Biochemist: The target is an acyl carrier protein from Actinomycetes: MPESSDRAEVFEGLAHIISNILKIPLDRITEESRITDLALVESIKLLRIAGKMERQFGIELEDDVLFQKAPLGDIANEVVALRRAARDEQRSAA

The starting design is an 87-residue minibinder: NINLKILSLLEFLKYAPDKNKFRVIALLIKELEDLRKKGEKIDKKVVEEVIEIFDEARNKNKKEFDEDAQRKLQRQRRKLDELKKEA

Predicted starting complex, target first:
């Protein structure tokens, strides 16, 4: 399985979640986007976004991850890393 | 024993609009957990005040939460309970 498709899957899923909750067209969401630039975002909506990311990707995010001013590409990178760490932990236990 | 960053965040929390309170609460939980990891004392009255504000904001906004947000809020409340127990 190419690792680049894992990254693409994560960013696409993140973009869909953000688009649905913030009501932003999908084509306006890029890896360089910052959530603070996309909309004036209520913290309740950030909780919803983070929770859906956790459920969709099978990870646990730190409580403040979406409250930081990081580009969405950086957030996607963190999600990929968390998924890989979970897979590596399962492989090592075997 | 006064942590200036925690006191500043608590001040922001008291005046933040309800829609922004969960952002400040998340930052407070992280700072309080960092103090706990360092073995530093946590002021129980600060934790109790954060819980009070958290519970009030959660109740005021309960219709806004979906299942995924409720799961994150429950985890945050559990973290606050653990901090209070250790304070």
């Amino acid at each position: 399985m190419p690792e680049s498709s894992d990254r693409a899957e994560v960013f696409e899923g993140l973009a869909h979640i953000i688009s649905n909750i913030l009501k932003i067209p999908l084509d306006r969401i890029t890896e360089e986007s910052r959530i603070t630039d996309l909309a004036l975002v209520e913290s309740i909506k950030l909780l919803r976004i983070a929770g859906k990311m956790e459920r969709q990707f099978g990870i646990e995010l730190e409580d403040d991850v979406l409250f930081q001013k990081a580009p969405l590409g950086d957030i996607a990178n963190e999600v990929v890393a968390l998924r890989r760490a979970a897979r590596d932990e399962q492989r090592s236990a075997a | 024993n006064i942590n200036l960053k925690i006191l500043s965040l608590l001040e922001f929390l008291k005046y933040a609009p309800d829609k922004n309170k969960f952002r400040v609460i998340a930052l407070l939980i992280k700072e309080l957990e960092d103090l706990r990891k360092k073995g530093e004392k946590i002021d129980k009255k600060v934790v109790e005040e954060v819980i009070e504000i958290f519970d009030e904001a959660r109740n005021k906004n309960k219709k806004e939460f979906d299942e995924d947000a409720q799961r994150k809020l429950q985890r945050q409340r559990r973290k606050l309970d653990e901090l209070k127990k250790e304070a």

How does it sit?

Structural biologist: Structures and binding outcomes here are all computed, not measured. The binder's second and fourth helices and adjoining loops cover target Ile44, Leu47 and Phe67. Binder Asp66 and Asp68 face the target's basic Arg48, Lys52 and Arg55, while binder Arg71, Lys72, Arg75 and Lys79 face its acidic Glu54, Glu60 and Asp63.

Biochemist: One candidate mutates binder Leu27 to Val, Glu64 to Leu, Asp68 to His and Gln76 to Met. What happens?

Structural biologist: Predicted affinity decreases sharply, and the binder has no reliable placement. Asp68, in helix 4, normally pairs with target Lys52 and Arg55. Losing its charge may matter, but there are no trustworthy new contacts to judge from.

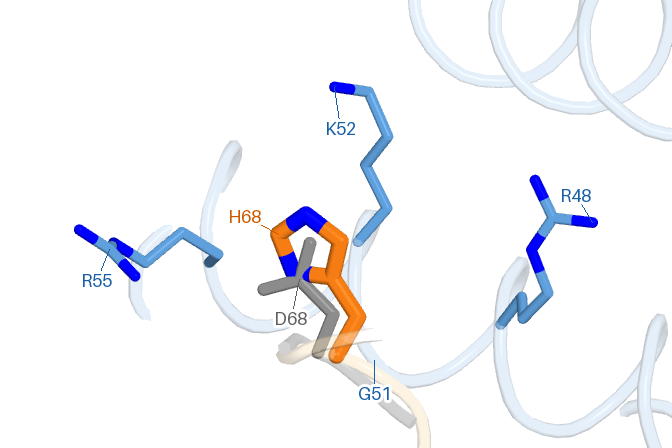
Binder Asp68 to His near target Arg48, Lys52 and Arg55, with the old side chain gray, the new one orange and target residues blue. The close-ups each come from a single predicted structure, whose polar contacts are dashed; the text goes by what most predictions agree on, which may be fewer bonds.

Biochemist: What about Lys72 to Arg with Gln76 to Met, both in helix 4?

Structural biologist: Predicted affinity increases, and this becomes the parent sequence. Arg72 trades a salt bridge with target Asp63 for hydrogen bonds to the backbone of Leu61, Glu62 and Asp63, keeps Glu54 and reaches Leu47. Its broad guanidinium group plausibly suits that loop. Met76 lies against target Asp63, as glutamine does, and its share of the gain is unknown.

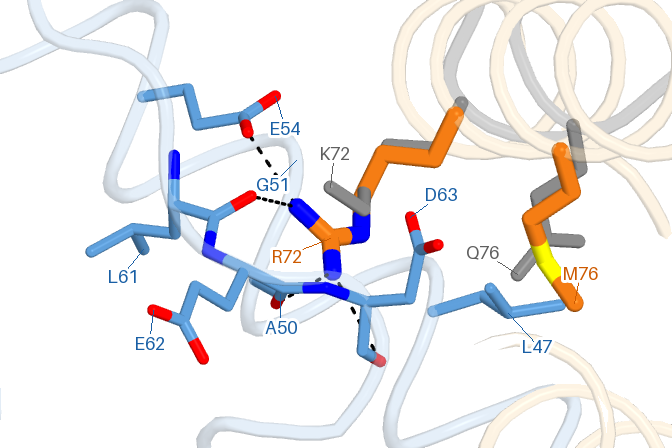
Lys72 to Arg and Gln76 to Met, near target Glu54 and Leu61 to Asp63.

Biochemist: Asn20 to Gln, Ala26 to Tyr, Glu64 to His and Phe65 to Met?

Structural biologist: The modelled interaction gets much weaker. His64 and Met65, in the loop before helix 4, largely let go of target Ile44, while Gln20 stays peripheral. Tyr26, in helix 2, meets the same target residues as alanine, so its bulk may be hard to accommodate.

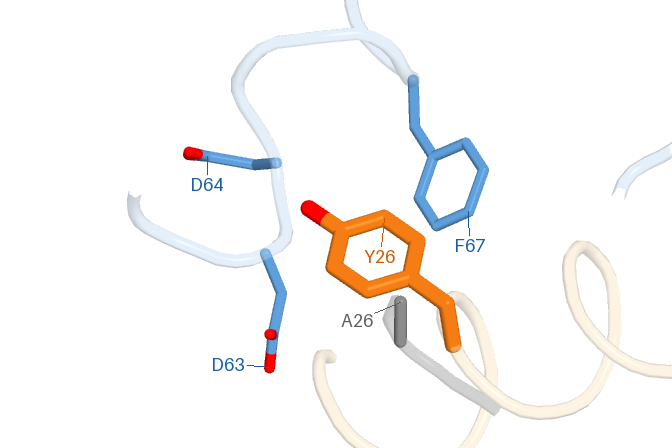
Ala26 to Tyr, near target Asp63, Asp64 and Phe67.

Biochemist: Suppose Asn20 to Gln comes with Arg72 to Lys and Met76 to Gln.

Structural biologist: Predicted affinity is lower. Lys72 lacks arginine's hydrogen bonds to the target backbone, and Gln76 only grazes target Asp63. Gln20 changes little, so undoing the helix 4 pair is the likely cause.

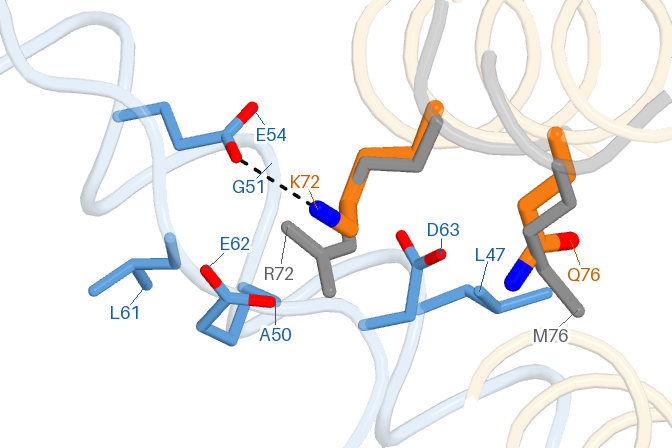
Arg72 to Lys and Met76 to Gln, near target Glu54 and Leu61 to Asp63.

Biochemist: And Asn20 to Met with Arg75 to Lys?

Structural biologist: Predicted affinity decreases. Met20 remains marginal. Lys75 keeps the salt bridges to target Glu54 and Glu60 but loses close packing with Glu60 and a backbone bond to Leu61. Binder Asp66, Asp68 and Arg71 also lose salt bridges.

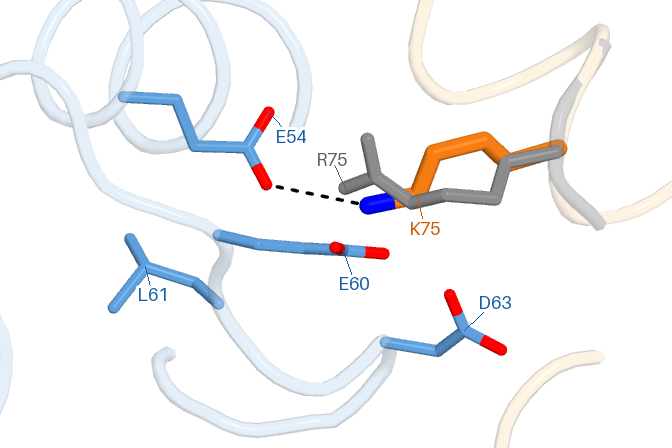
Arg75 to Lys, near target Glu54, Glu60 and Leu61.

Biochemist: How about Lys30 to Trp, Glu64 to Gln, Asp68 to Ser and Leu73 to Ala?

Structural biologist: The modelled interaction gets weaker. Ser68 gives up the salt bridges to target Lys52 and Arg55, and Ala73 falls short of target Leu47. Trp30 exchanges salt bridges for contact with target Phe67, while Gln64 still touches Ile44. The new packing apparently cannot repay the losses.

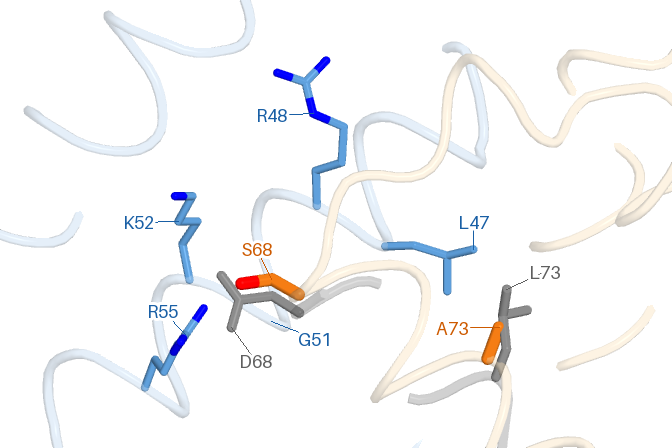
Asp68 to Ser and Leu73 to Ala, near target Leu47, Lys52 and Arg55.

Biochemist: Asp66 to Phe together with Met76 to Asn?

Structural biologist: Predicted affinity is far lower, with no dependable binding arrangement. In the parent sequence, loop residue Asp66 pairs with target Arg48 and Lys52, which phenylalanine cannot do through charge. Shortening Met76 beside target Asp63 could also contribute.

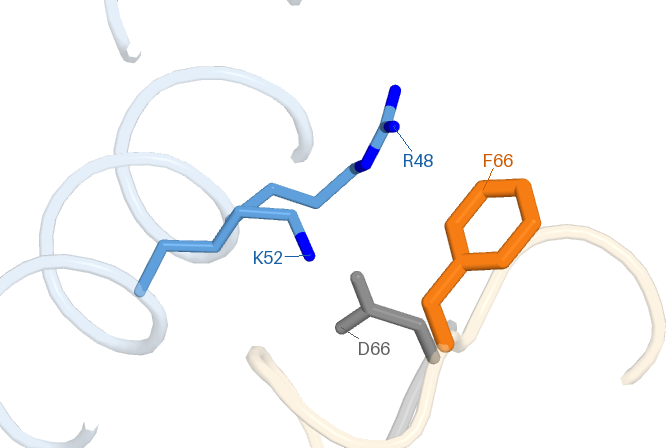
Asp66 to Phe, near target Arg48 and Lys52.

Biochemist: What follows from Asn20 to His, Arg23 to Met and Arg71 to Glu?

Structural biologist: There is a large decrease in predicted affinity. His20 stays peripheral and Met23 still touches target Phe67. Glu71, in helix 4, loses arginine's salt bridge to target Glu54 and hydrogen bond to the Gly51 backbone, making that charge reversal the likeliest cause.

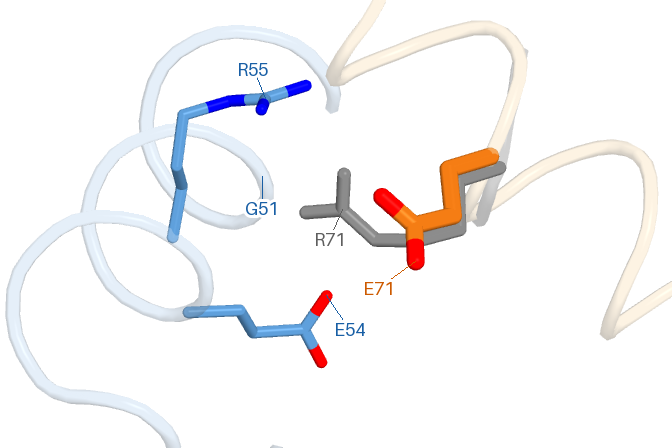
Arg71 to Glu, near target Gly51, Glu54 and Arg55.

Biochemist: Asn20 to Ser with Ile29 to Met?

Structural biologist: Predicted affinity is essentially unchanged, so the parent sequence stays. Like the residues they replace, Ser20 only brushes target Ser43 and Met29 only brushes target Asp63.

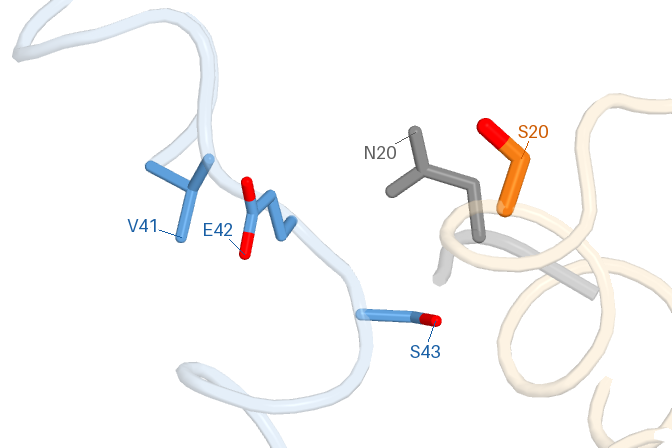
Asn20 to Ser, near target Val41, Glu42 and Ser43.

Biochemist: Take Arg23 to Glu, Ala57 to Thr and Phe65 to Met.

Structural biologist: The modelled interaction gets stronger, giving a new parent sequence. The contacts don't explain why. Glu23 still meets target Phe67, Met65 here holds target Ile44, and Thr57 in helix 3 is off the interface. Salt bridges to target Lys52 are even lost.

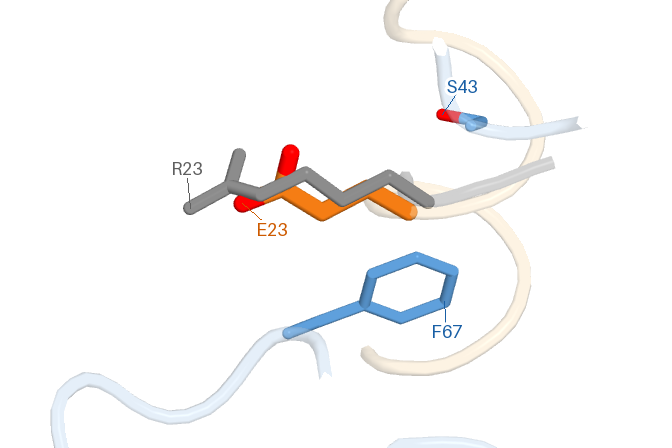
Arg23 to Glu, near target Ser43 and Phe67.

Biochemist: Now Phe22 to Ala, Glu64 to Lys, Ala69 to Val and Arg72 to Lys?

Structural biologist: Predicted affinity is lower. Ala22, in helix 2, gives up the ring's packing against target Leu47, and Lys72 keeps only Leu61 among its target backbone partners. Those losses may outweigh Val69 reaching target Ile44 and Lys64 forming a backbone hydrogen bond with target Arg48.

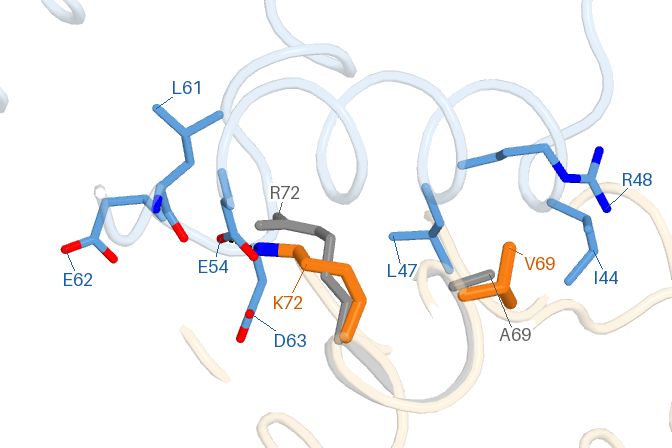
Arg72 to Lys and Ala69 to Val, near target Ile44, Leu47, Arg48 and Leu61 to Asp63.

Biochemist: And Glu64 to Arg, Ala69 to Met, Arg72 to Lys and Lys79 to Asn?

Structural biologist: Predicted affinity decreases steeply, although Arg64 gains a salt bridge to target Glu42. Met69 and Lys72 both lose target Leu47, and Asn79 offers target Asp63 a hydrogen bond instead of a salt bridge. Helix 4 may be seated less well.

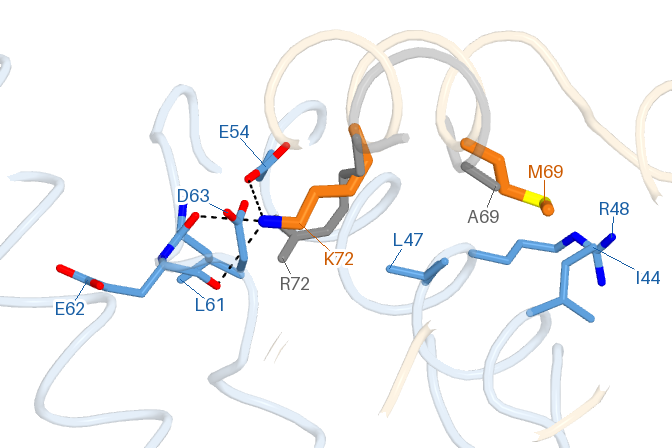
Arg72 to Lys and Ala69 to Met, near target Ile44, Leu47, Arg48 and Glu54.

Biochemist: What of Phe12 to Glu, Lys19 to Ser, Ala69 to Val and Arg75 to Ser?

Structural biologist: The modelled interaction weakens. Glu12, in helix 1, is off the interface. Loop residue Ser19 preserves the backbone hydrogen bonds with target Ser43, and Val69 keeps target Leu47 and Arg48. Ser75 loses the salt bridges to target Glu54 and Glu60, the probable cost.

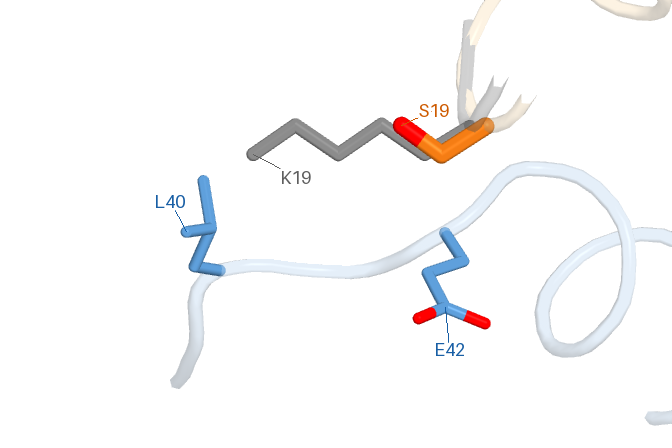
Lys19 to Ser, near target Leu40 and Glu42.

Biochemist: Lys19 to Ile, Glu23 to Ala, Glu64 to Asp and Arg75 to Lys?

Structural biologist: Predicted affinity decreases, for no obvious reason. Ile19 adds target Leu40, while Ala23 and Asp64 keep their predecessors' partners. Lys75 retains its salt bridges and even bonds to the target Leu61 backbone, though it again packs less against Glu60.

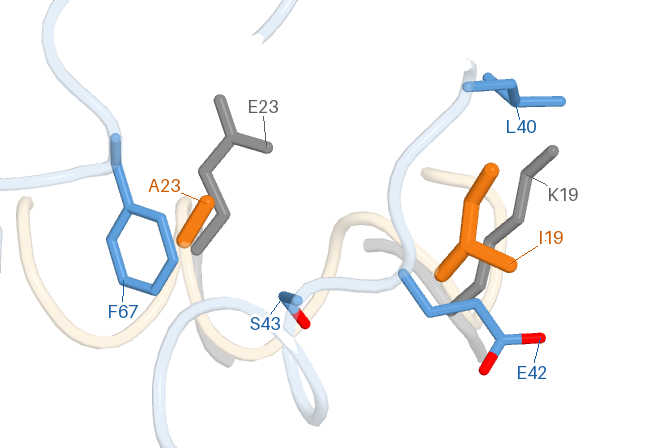
Lys19 to Ile and Glu23 to Ala, near target Leu40, Glu42, Ser43 and Phe67.

Biochemist: How does Arg58 to Tyr with Glu64 to Lys fare?

Structural biologist: Predicted affinity stays about level, and the parent sequence is retained. Position 58 is off the interface. Lys64 still touches target Ile44 and removes a like-charge pairing with target Glu42, so that repulsion seems to cost little.

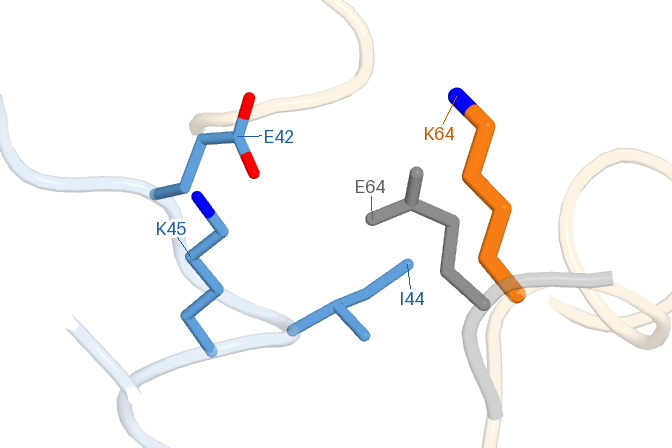
Glu64 to Lys, near target Glu42, Ile44 and Lys45.

Biochemist: Phe12 to Glu, Lys19 to Ser, Ile29 to Lys and Ala69 to Val?

Structural biologist: Predicted affinity is higher, and this becomes the parent sequence. Lys29, in helix 2, forms a salt bridge with target Asp63, which isoleucine only skims, though binder Lys30 loses one to target Asp64. Val69 adds target Ile44, Ser19 keeps its backbone bonds and Glu12 stays clear. The candidate with Ser75 shares all these mutations except Lys29, so the difference points to gaining Lys29, keeping Arg75, or both.

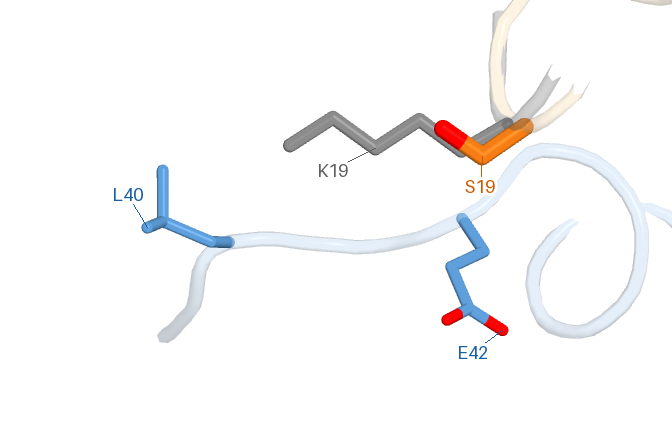
Lys19 to Ser, near target Leu40 and Glu42.

Biochemist: And Asn20 to Gly, Glu23 to Arg, Ala26 to Met and Arg72 to Phe?

Structural biologist: The modelled interaction becomes far weaker. Phe72 still covers target Leu47 and Ala50 but cannot make arginine's salt bridge or hydrogen bonds, probably the main loss. Met26 trades target Asp64 for Leu47, while Gly20 and Arg23 change few contacts.

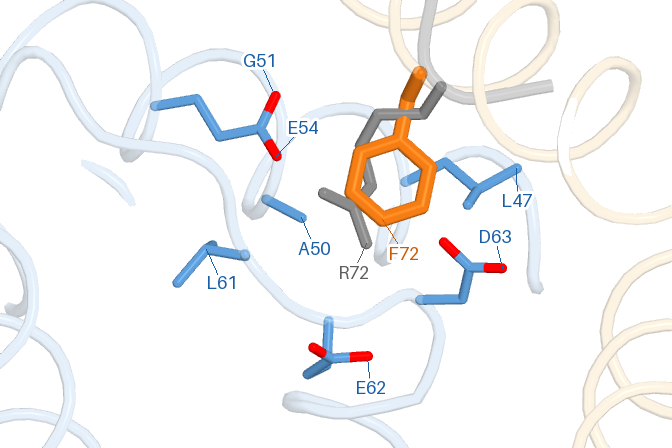
Arg72 to Phe, near target Leu47, Glu54 and Leu61 to Asp63.

Biochemist: Which design comes out best?

Structural biologist: The one carrying Glu12, Ser19, Glu23, Lys29, Thr57, Met65, Val69, Arg72 and Met76. Its interface is confidently modelled, and its predicted affinity is far higher than the starting design's.

Its sequence is: NINLKILSLLEELKYAPDSNKFEVIALLKKELEDLRKKGEKIDKKVVEEVIEIFDETRNKNKKEMDEDVQRRLQRMRRKLDELKKEA

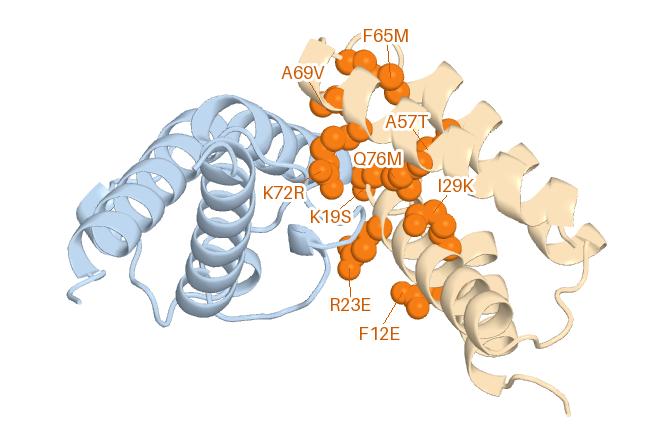
The whole final complex, with the target pale blue, the binder pale orange and side chains that differ from the start as orange spheres.

Biochemist: So what does this target want from a binder?

Structural biologist: The predictions favor a nonpolar center flanked by matched charges. Binder Phe22, Met65, Val69 and Leu73 cover target Ile44 and Leu47, with a small Ala26 beside Phe67. Acidic binder residues at 66 and 68 face target Arg48, Lys52 and Arg55. Arginines at 71, 72 and 75 serve target Glu54, Glu60 and nearby backbone, with Arg72 reaching along the Leu61 to Asp63 loop. Binder Lys29, Met76 and Lys79 surround target Asp63, while position 19 holds target Ser43 through its backbone and tolerates serine.

The predictions disfavor removing or reversing the charges at 66, 68, 71, 72, 75 and 79, swapping arginine for lysine at 72 or 75, shrinking Phe22 or Leu73, and enlarging Ala26. Every candidate combines mutations, so these preferences for individual positions remain inferences.